# Recognition of ribosomal protein bS6 by an antibody Fv

The target is small ribosomal subunit protein bS6 from Tremblaya princeps: MTYYDIAYIVDPRSQDPASLESDITRHVTACGGVVHGLENWGVTVLAYPVNGATRAVRCQAGIECHSRALSSIRRTLAHSALRHLVMKRRRNITDALLLALRAGAEGNSPRRRK

The starting Fv, with each chain numbered sequentially, is: VH: QVQLVQSGAEVKKPGSSVKVSCKASGYTSDKDVDNWVRQAPGQGLEWMGRIIPKYGSTDYNGKFKGRVTITADKSTSTAYMELSSLRSEDTAVYYCARGINYNSYFEYWGQGTLVTVSS VL: DIVMTQTPLSLPVTPGEPASISCRSSKSVLDVFGALELYWYLQKPGQSPQLLIYQATERYSGVPDRFSGSGSGTDFTLKISRVEAEDVGVYYCAQGLELPFTFGGGTKVEIK

A model of the two together, with the target as the first chain:
Amino acid sequence: MTYYDIAYIVDPRSQDPASLESDITRHVTACGGVVHGLENWGVTVLAYPVNGATRAVRCQAGIECHSRALSSIRRTLAHSALRHLVMKRRRNITDALLLALRAGAEGNSPRRRK
Amino acid sequence: QVQLVQSGAEVKKPGSSVKVSCKASGYTSDKDVDNWVRQAPGQGLEWMGRIIPKYGSTDYNGKFKGRVTITADKSTSTAYMELSSLRSEDTAVYYCARGINYNSYFEYWGQGTLVTVSS
Amino acid sequence: DIVMTQTPLSLPVTPGEPASISCRSSKSVLDVFGALELYWYLQKPGQSPQLLIYQATERYSGVPDRFSGSGSGTDFTLKISRVEAEDVGVYYCAQGLELPFTFGGGTKVEIK
Repeated sequence: MTYYDIAYIVDPRSQDPASLESDITRHVTACGGVVHGLENWGVTVLAYPVNGATRAVRCQAGIECHSRALSSIRRTLAHSALRHLVMKRRRNITDALLLALRAGAEGNSPRRRK
Repeated sequence: QVQLVQSGAEVKKPGSSVKVSCKASGYTSDKDVDNWVRQAPGQGLEWMGRIIPKYGSTDYNGKFKGRVTITADKSTSTAYMELSSLRSEDTAVYYCARGINYNSYFEYWGQGTLVTVSS
Repeated sequence: DIVMTQTPLSLPVTPGEPASISCRSSKSVLDVFGALELYWYLQKPGQSPQLLIYQATERYSGVPDRFSGSGSGTDFTLKISRVEAEDVGVYYCAQGLELPFTFGGGTKVEIK
């Protein structure tokens, strides 16, 4: 089992953030994993429109699961979220939640949010 | 709305410690982040650190080399910043500043607390 | 640490005229959510700082519409379309992307 931190944004007019949290939880628990935390960080303004949205709800999930389960979670987020980023973490759910406040400006890093 | 009221001015000797309080009133949440920022006379703003009361987690500016301790008492809506091993260059106005719902911008500021460190 | 560089250091203005303040960050302040973590504060004489602009372009509640923020990546601008006497003070840009949070050196706006 590996710890993952998932940062994602949702257009609340087309996707209910709570429903997406439930979907993530279902995929994690179906594979014997654990959801360590789910945070709704509220609305933020985007620097540029994403699929026509200029505002989005910031969300974060701290999970523990097998890497096999992660493909289902990535697929769900690719379909339902405006953007997402999955990062592998050592054990510390508090660090995962704090990452949203320290999110790097690694513009050259390979990321799936695009 | 939120008001932040800080403890009064202090005069301290080098080598001592100071503890400044910041009491919040109005609508508050344990997801509201308590930050501390100082301003030496005639100088700019310098971030010192923060506490996230929901998780009890703290982050400090490494410039202070462990001299800063930030705490919060959720039952009284009061945050504290303690600066130890005071030096004359620590003479400054110390502000508490609040980021609402984890924001890293500070929507509310206390009135400031002048700490003077002199022999 | 992200270094925030403001220009000019001092900006004497005639009332009713526009003013423009530049802020450059040593690296991009775009976060993983797609938001710019770039802010503007005003410290009026004898007062605590107050938030003017968050996320580069958004006016905080109660801030007059003569204030506007713009920019992208590492280069940001605060504009005042017509300076008023109450706009005197020191303007600071700040980044909230990475710890430690950092401020620009300030720009003193004063009436000439």

All structures and binding effects described here are computed rather than measured.

## 1. Heavy K54R and N103L, light L97N

Against the starting design, the first reference, this candidate is computed to be neutral. Heavy Arg54 preserves the lysine's salt bridge to target Glu39. Heavy Leu103 cannot hydrogen-bond to target Arg58, and light Asn97 gives up packing on target Ala103 and Ala105. The pose shifts and light Asp31 pairs with Arg58, perhaps offsetting these losses.

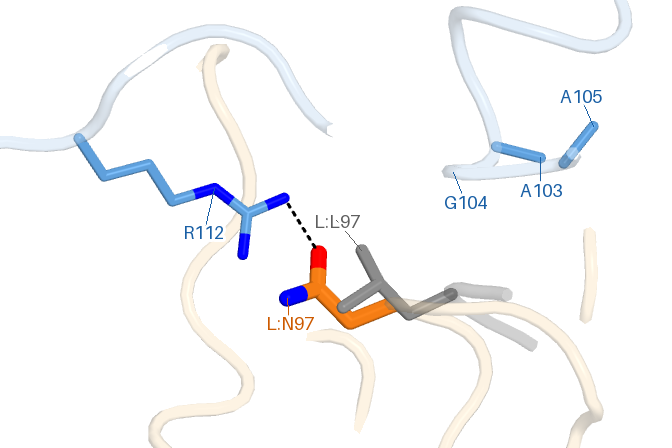
Light L97N near target Ala103, Gly104 and Ala105, with the old side chain gray, the new one orange and target residues blue. In every panel, a dashed line is a polar contact in that particular model; the text follows the consensus of the predictions, so the two can differ.

## 2. Heavy I52W, light V32A and E58N

These mutations are computed to be strongly unfavorable, and no reliable complex emerges. In the reference, heavy Ile52 rests on target Leu98, light Val32 grazes the target, and light Glu58 lies against target Val45 while pairing with Arg55. Crowding by tryptophan or loss of the charge could be responsible.

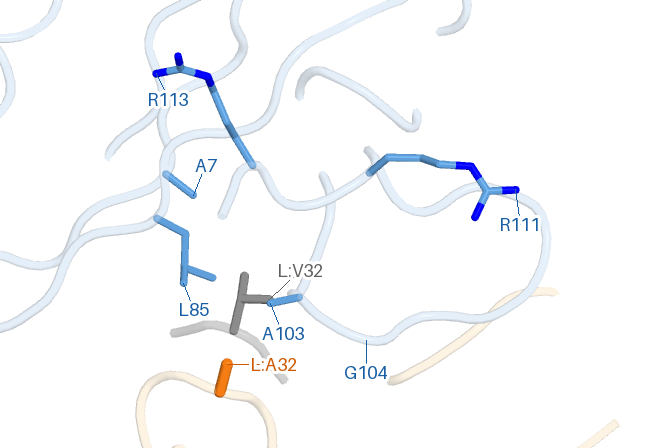
Light V32A with target Ala7, Leu85, Ala103 and Gly104.

## 3. Light K27Y, E58L and L97F

The computed effect is strongly unfavorable, with no dependable pose. Light Lys27 has no lasting contact to lose. Leucine at light 58 cannot form the salt bridge to target Arg55, and phenylalanine at light 97 may be too bulky beside target Ala103 and Ala105.

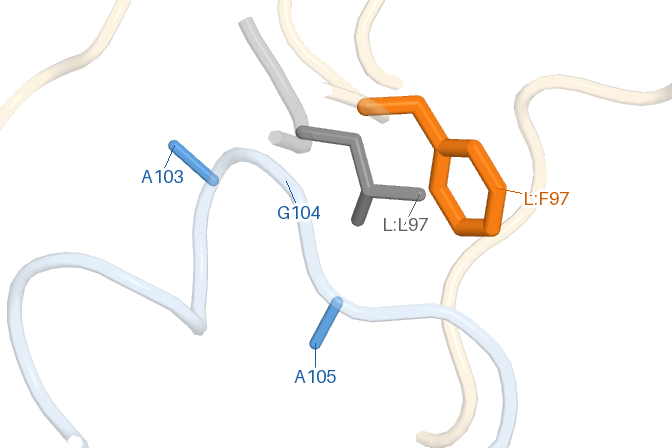
Light L97F with target Ala103, Gly104 and Ala105.

## 4. Heavy Y55N, light F33L and L99P

This combination is computed to be highly unfavorable, leaving its placement uncertain. It replaces heavy Tyr55, hydrogen-bonded to target Glu39, and light Phe33, which covers target Ala7, Tyr8, Ile9 and Arg58. Light Leu99 makes no steady contact, but proline could distort its loop.

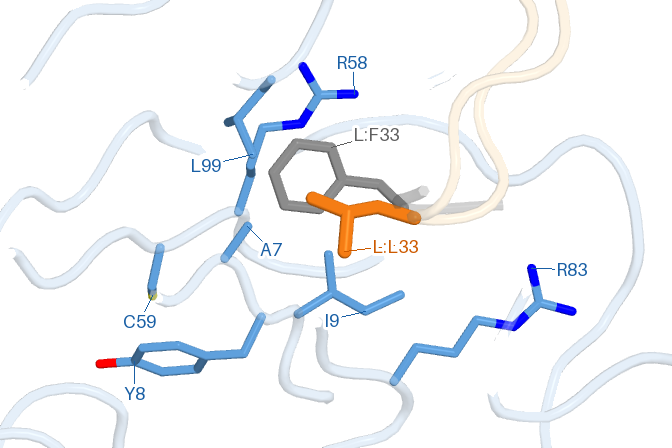
Light F33L with target Ala7, Tyr8, Ile9 and Arg58.

## 5. Heavy Y102R, light F33L and G34N

Predicted binding is essentially unchanged. Heavy Arg102 still packs on target Trp41 and adds a salt bridge to Glu39. Light Leu33 retains the phenylalanine's partners, so F33L alone probably does not explain candidate 4. Light Asn34 keeps the backbone bond to target Ala47 and also reaches Leu46 and Tyr48. Other contacts form as the pose shifts, but heavy Asn103 releases target Arg58 and light Leu97 leaves target Ala105, so gains and losses may cancel.

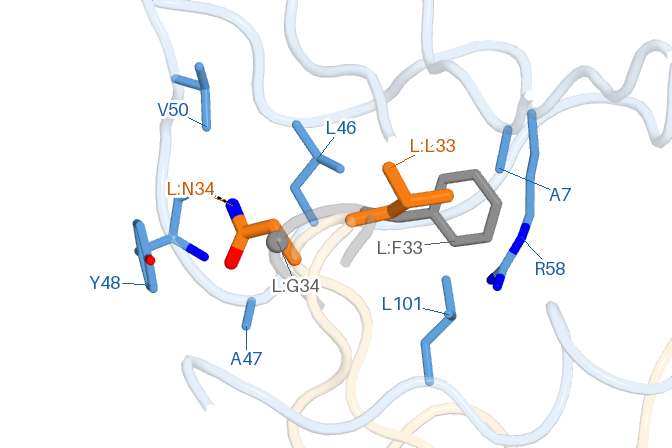
Light F33L and G34N with target Ala7, Leu46, Ala47, Tyr48 and Arg58.

## 6. Heavy R50Q, light E58D and L99I

The trio is computed to be strongly unfavorable and yields no trustworthy pose. Heavy Arg50 only brushes target Leu98, and light Leu99 has no steady partner. Aspartate preserves the charge at light 58 but may be too short to engage target Val45 and Arg55.

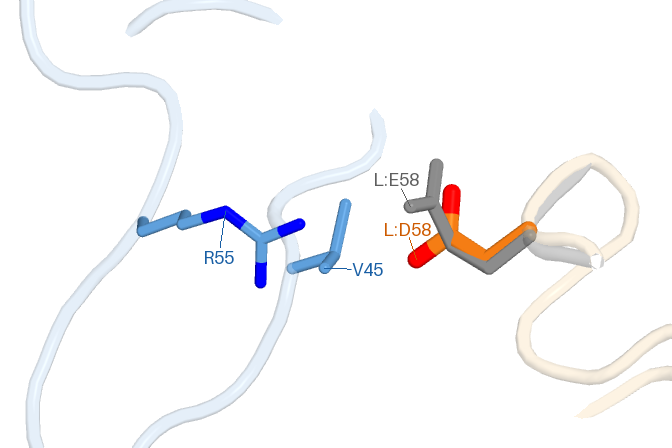
Light E58D, laid onto the reference pose, with target Val45 and Arg55.

## 7. Light F33Y and E58I

This pair is computed to be unfavorable. In a shifted pose, light Tyr33 trades packing on target Tyr8 for Cys59 and hydrogen-bonds to the Cys59 backbone and Gln60. Light Ile58 keeps target Val45 but loses Arg55, and light Leu97 slips off target Ala105. The new hydrogen bonds apparently fail to repay the losses.

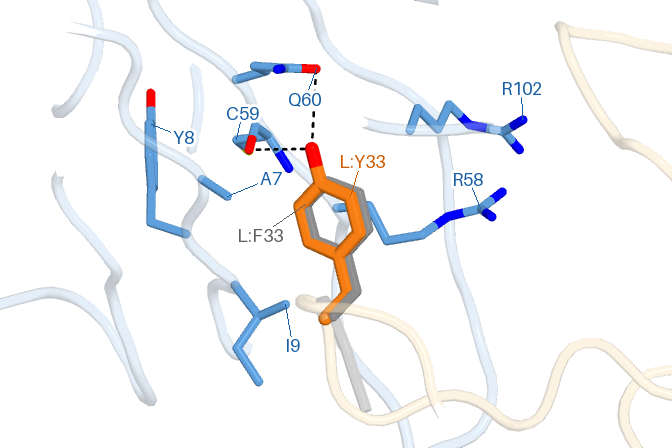
Light F33Y with target Ala7, Tyr8, Ile9, Arg58, Cys59 and Gln60.

## 8. Heavy S104D, light Q55R and L97F

A strongly unfavorable effect is computed, without a reliable complex. Heavy Ser104 has no steady contact in the reference, whereas light Gln55 hydrogen-bonds to target Thr44 and the Val45 backbone, an arrangement arginine may not reproduce. Light L97F again accompanies a large loss, though never on its own.

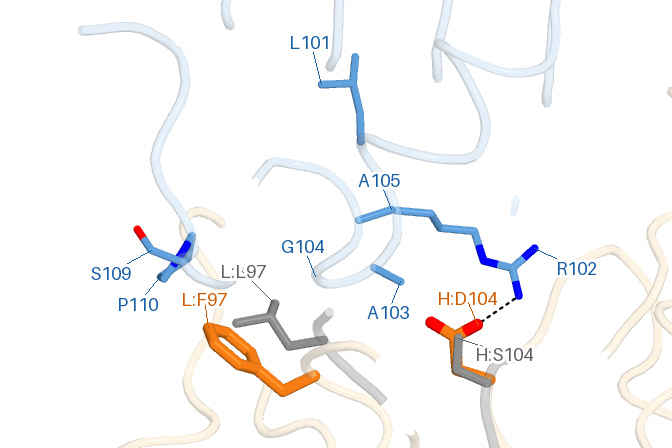
Light L97F and heavy S104D with target Arg102, Ala103, Gly104 and Ala105.

## 9. Light V32A and F101R

Together these are computed to be neutral. Light Ala32 skims the target as the valine does, and light 101 forms no steady contact with either side chain. Light Phe33 exchanges target Arg58 for Arg83, and heavy Asn101 bonds to the backbone of target Asn40. This tolerance casts suspicion on the other mutations in candidate 2.

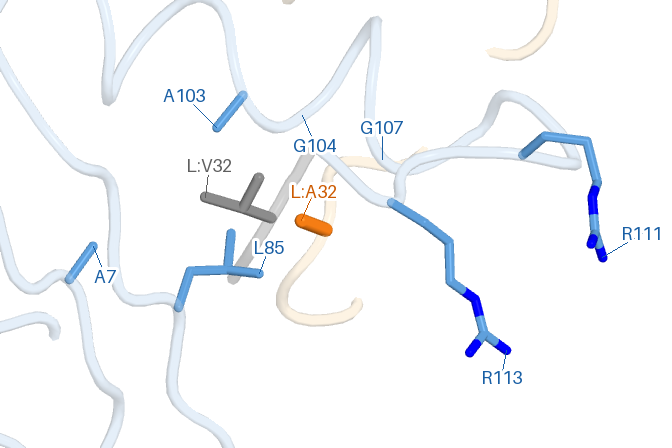
Light V32A with target Ala7, Leu85, Gly104 and Gly107.

## 10. Heavy I52A, S57R and Y102N

The candidate is computed to be highly unfavorable, and its pose is unresolved. Alanine and asparagine shrink the side chains that rest on target Leu98 and Trp41, while arginine adds bulk where heavy Ser57 grazes target Thr94. Lost nonpolar packing is a plausible cause.

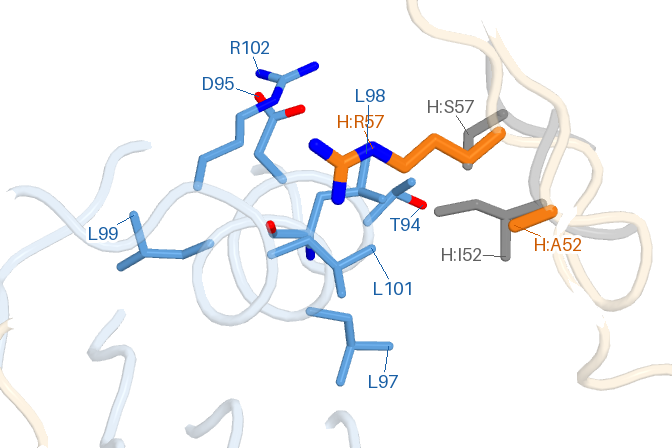
Heavy S57R and I52A, laid onto the reference pose, with target Thr94, Asp95 and Leu98.

## 11. Heavy V33F, light G34M

This pair is computed to be favorable and becomes the reference. Light Met34 retains the glycine's backbone bond to target Ala47 and adds packing on Ile9, Tyr48 and Arg83, surfaces suited to a flexible, nonpolar chain. That is the likelier source of the gain, although heavy Phe33, which like the valine lacks steady contacts, could help indirectly.

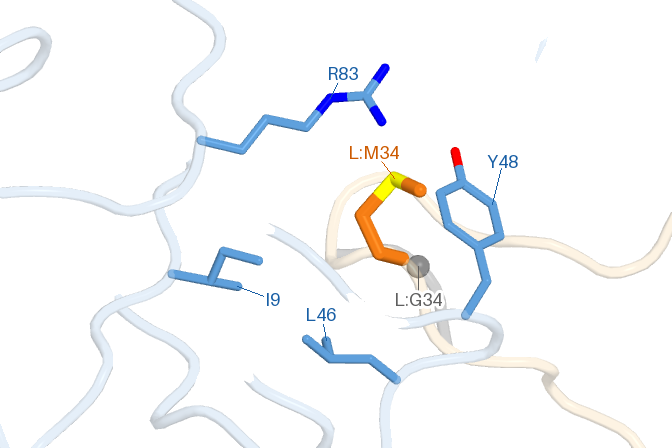
Light G34M with target Ile9, Leu46, Tyr48 and Arg83.

## 12. Heavy T58Q, light L36K and E58L

Relative to the new reference, the computed effect is strongly unfavorable. Heavy 58 remains without a partner, and light Lys36 packs on target Ala47 as the leucine does. Light Leu58 keeps target Val45 but forfeits the Arg55 salt bridge, a likely contributor. Hydrogen bonds to the target backbone also vanish, from heavy Asn101 to Trp41 and from light Gln55 to Val45.

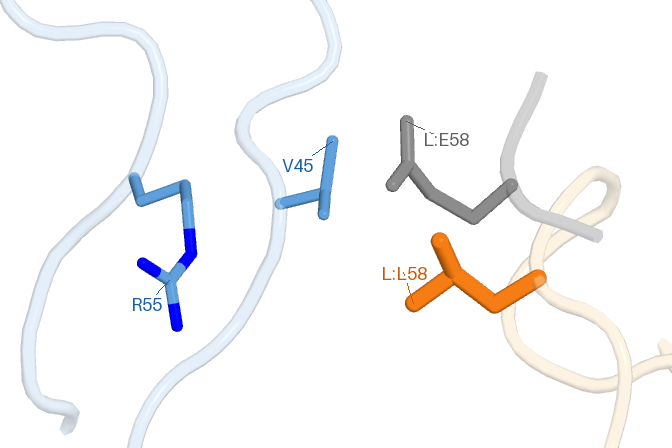
Light E58L with target Val45 and Arg55.

## 13. Heavy N101R, light E58D

These mutations are computed to be very unfavorable, giving no credible pose. Arginine replaces the compact heavy Asn101, which bonds to the backbone of target Trp41. The shorter acid at light 58 may again reach target Arg55 poorly, but the two effects cannot be separated.

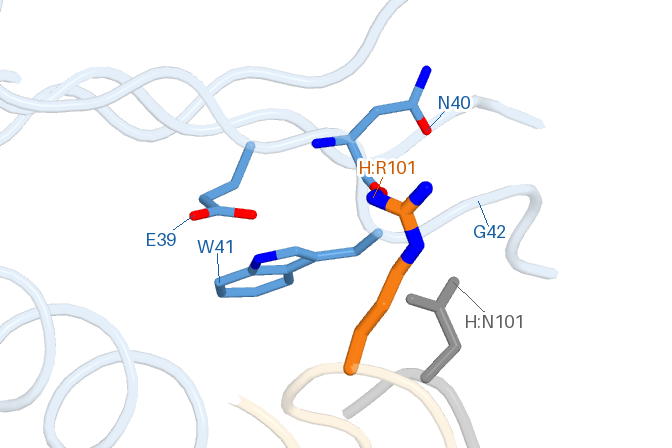
Heavy N101R with target Glu39, Asn40, Trp41 and Gly42.

## 14. Heavy R50I, Y55A and G56D

The combination is computed to be favorable and is carried forward. Heavy Ala55 keeps the tyrosine's packing on target Thr94 but loses its hydrogen bond to Glu39, which gains a salt bridge from heavy Lys31. Heavy 50 and 56 have no steady contacts before or after. Exchanging a hydrogen bond for an ion pair may explain the gain, though no single mutation can be credited.

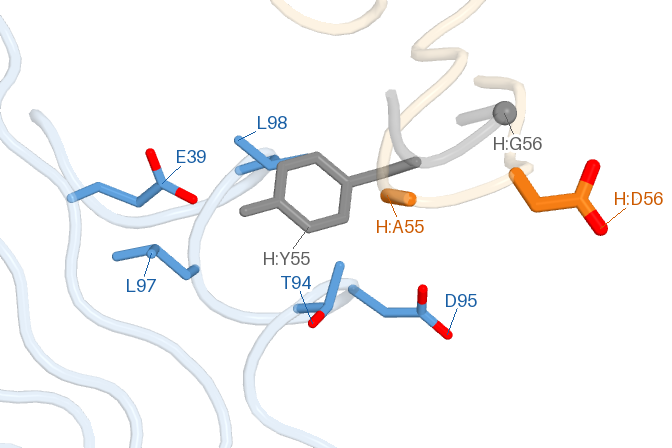
Heavy Y55A and G56D with target Glu39, Thr94, Asp95 and Leu98.

## What the predictions favor

Candidate 14 is the best design, with a confidently modelled interface and much better predicted binding than the start. It carries heavy V33F, R50I, Y55A and G56D and light G34M: VH: QVQLVQSGAEVKKPGSSVKVSCKASGYTSDKDFDNWVRQAPGQGLEWMGIIIPKADSTDYNGKFKGRVTITADKSTSTAYMELSSLRSEDTAVYYCARGINYNSYFEYWGQGTLVTVSS VL: DIVMTQTPLSLPVTPGEPASISCRSSKSVLDVFMALELYWYLQKPGQSPQLLIYQATERYSGVPDRFSGSGSGTDFTLKISRVEAEDVGVYYCAQGLELPFTFGGGTKVEIK

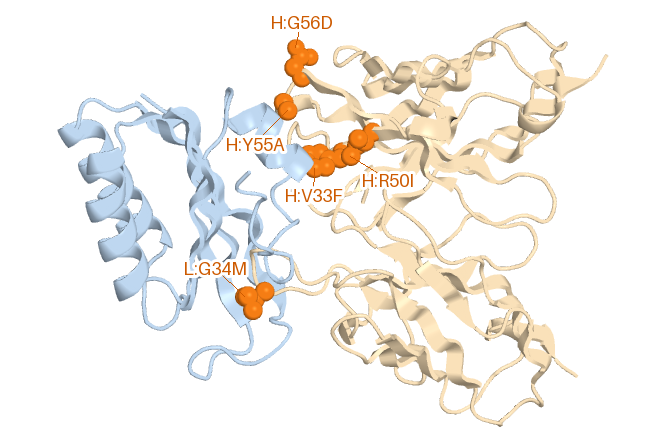
The final complex, with the target pale blue, the binder pale orange and the mutated side chains as orange spheres.

On the light chain, the predictions favor nonpolar side chains at 32 to 34, especially Phe33 over target Ala7 to Ile9 and Met34 against target Ile9, Tyr48 and Arg83. Gln55 supplies a hydrogen bond to target Thr44. Glu58 offers both reach and charge for target Val45 and Arg55, and every candidate replacing it fares worse, although always alongside other mutations.

On the heavy chain, they favor Lys31 and Lys54 around target Glu39, a medium-sized aliphatic residue at 52 on target Leu98 and Leu99, and a large side chain at 102 on target Trp41. In the final model, heavy Asn103 hydrogen-bonds to target Arg58, while target Arg102 is held by heavy Ser104 and light Glu37, among others.

With the same caution about combined mutations, the predictions argue against shortening or neutralizing light Glu58, greatly resizing heavy Ile52, and placing phenylalanine at light 97 or arginine at light 55 or heavy 101.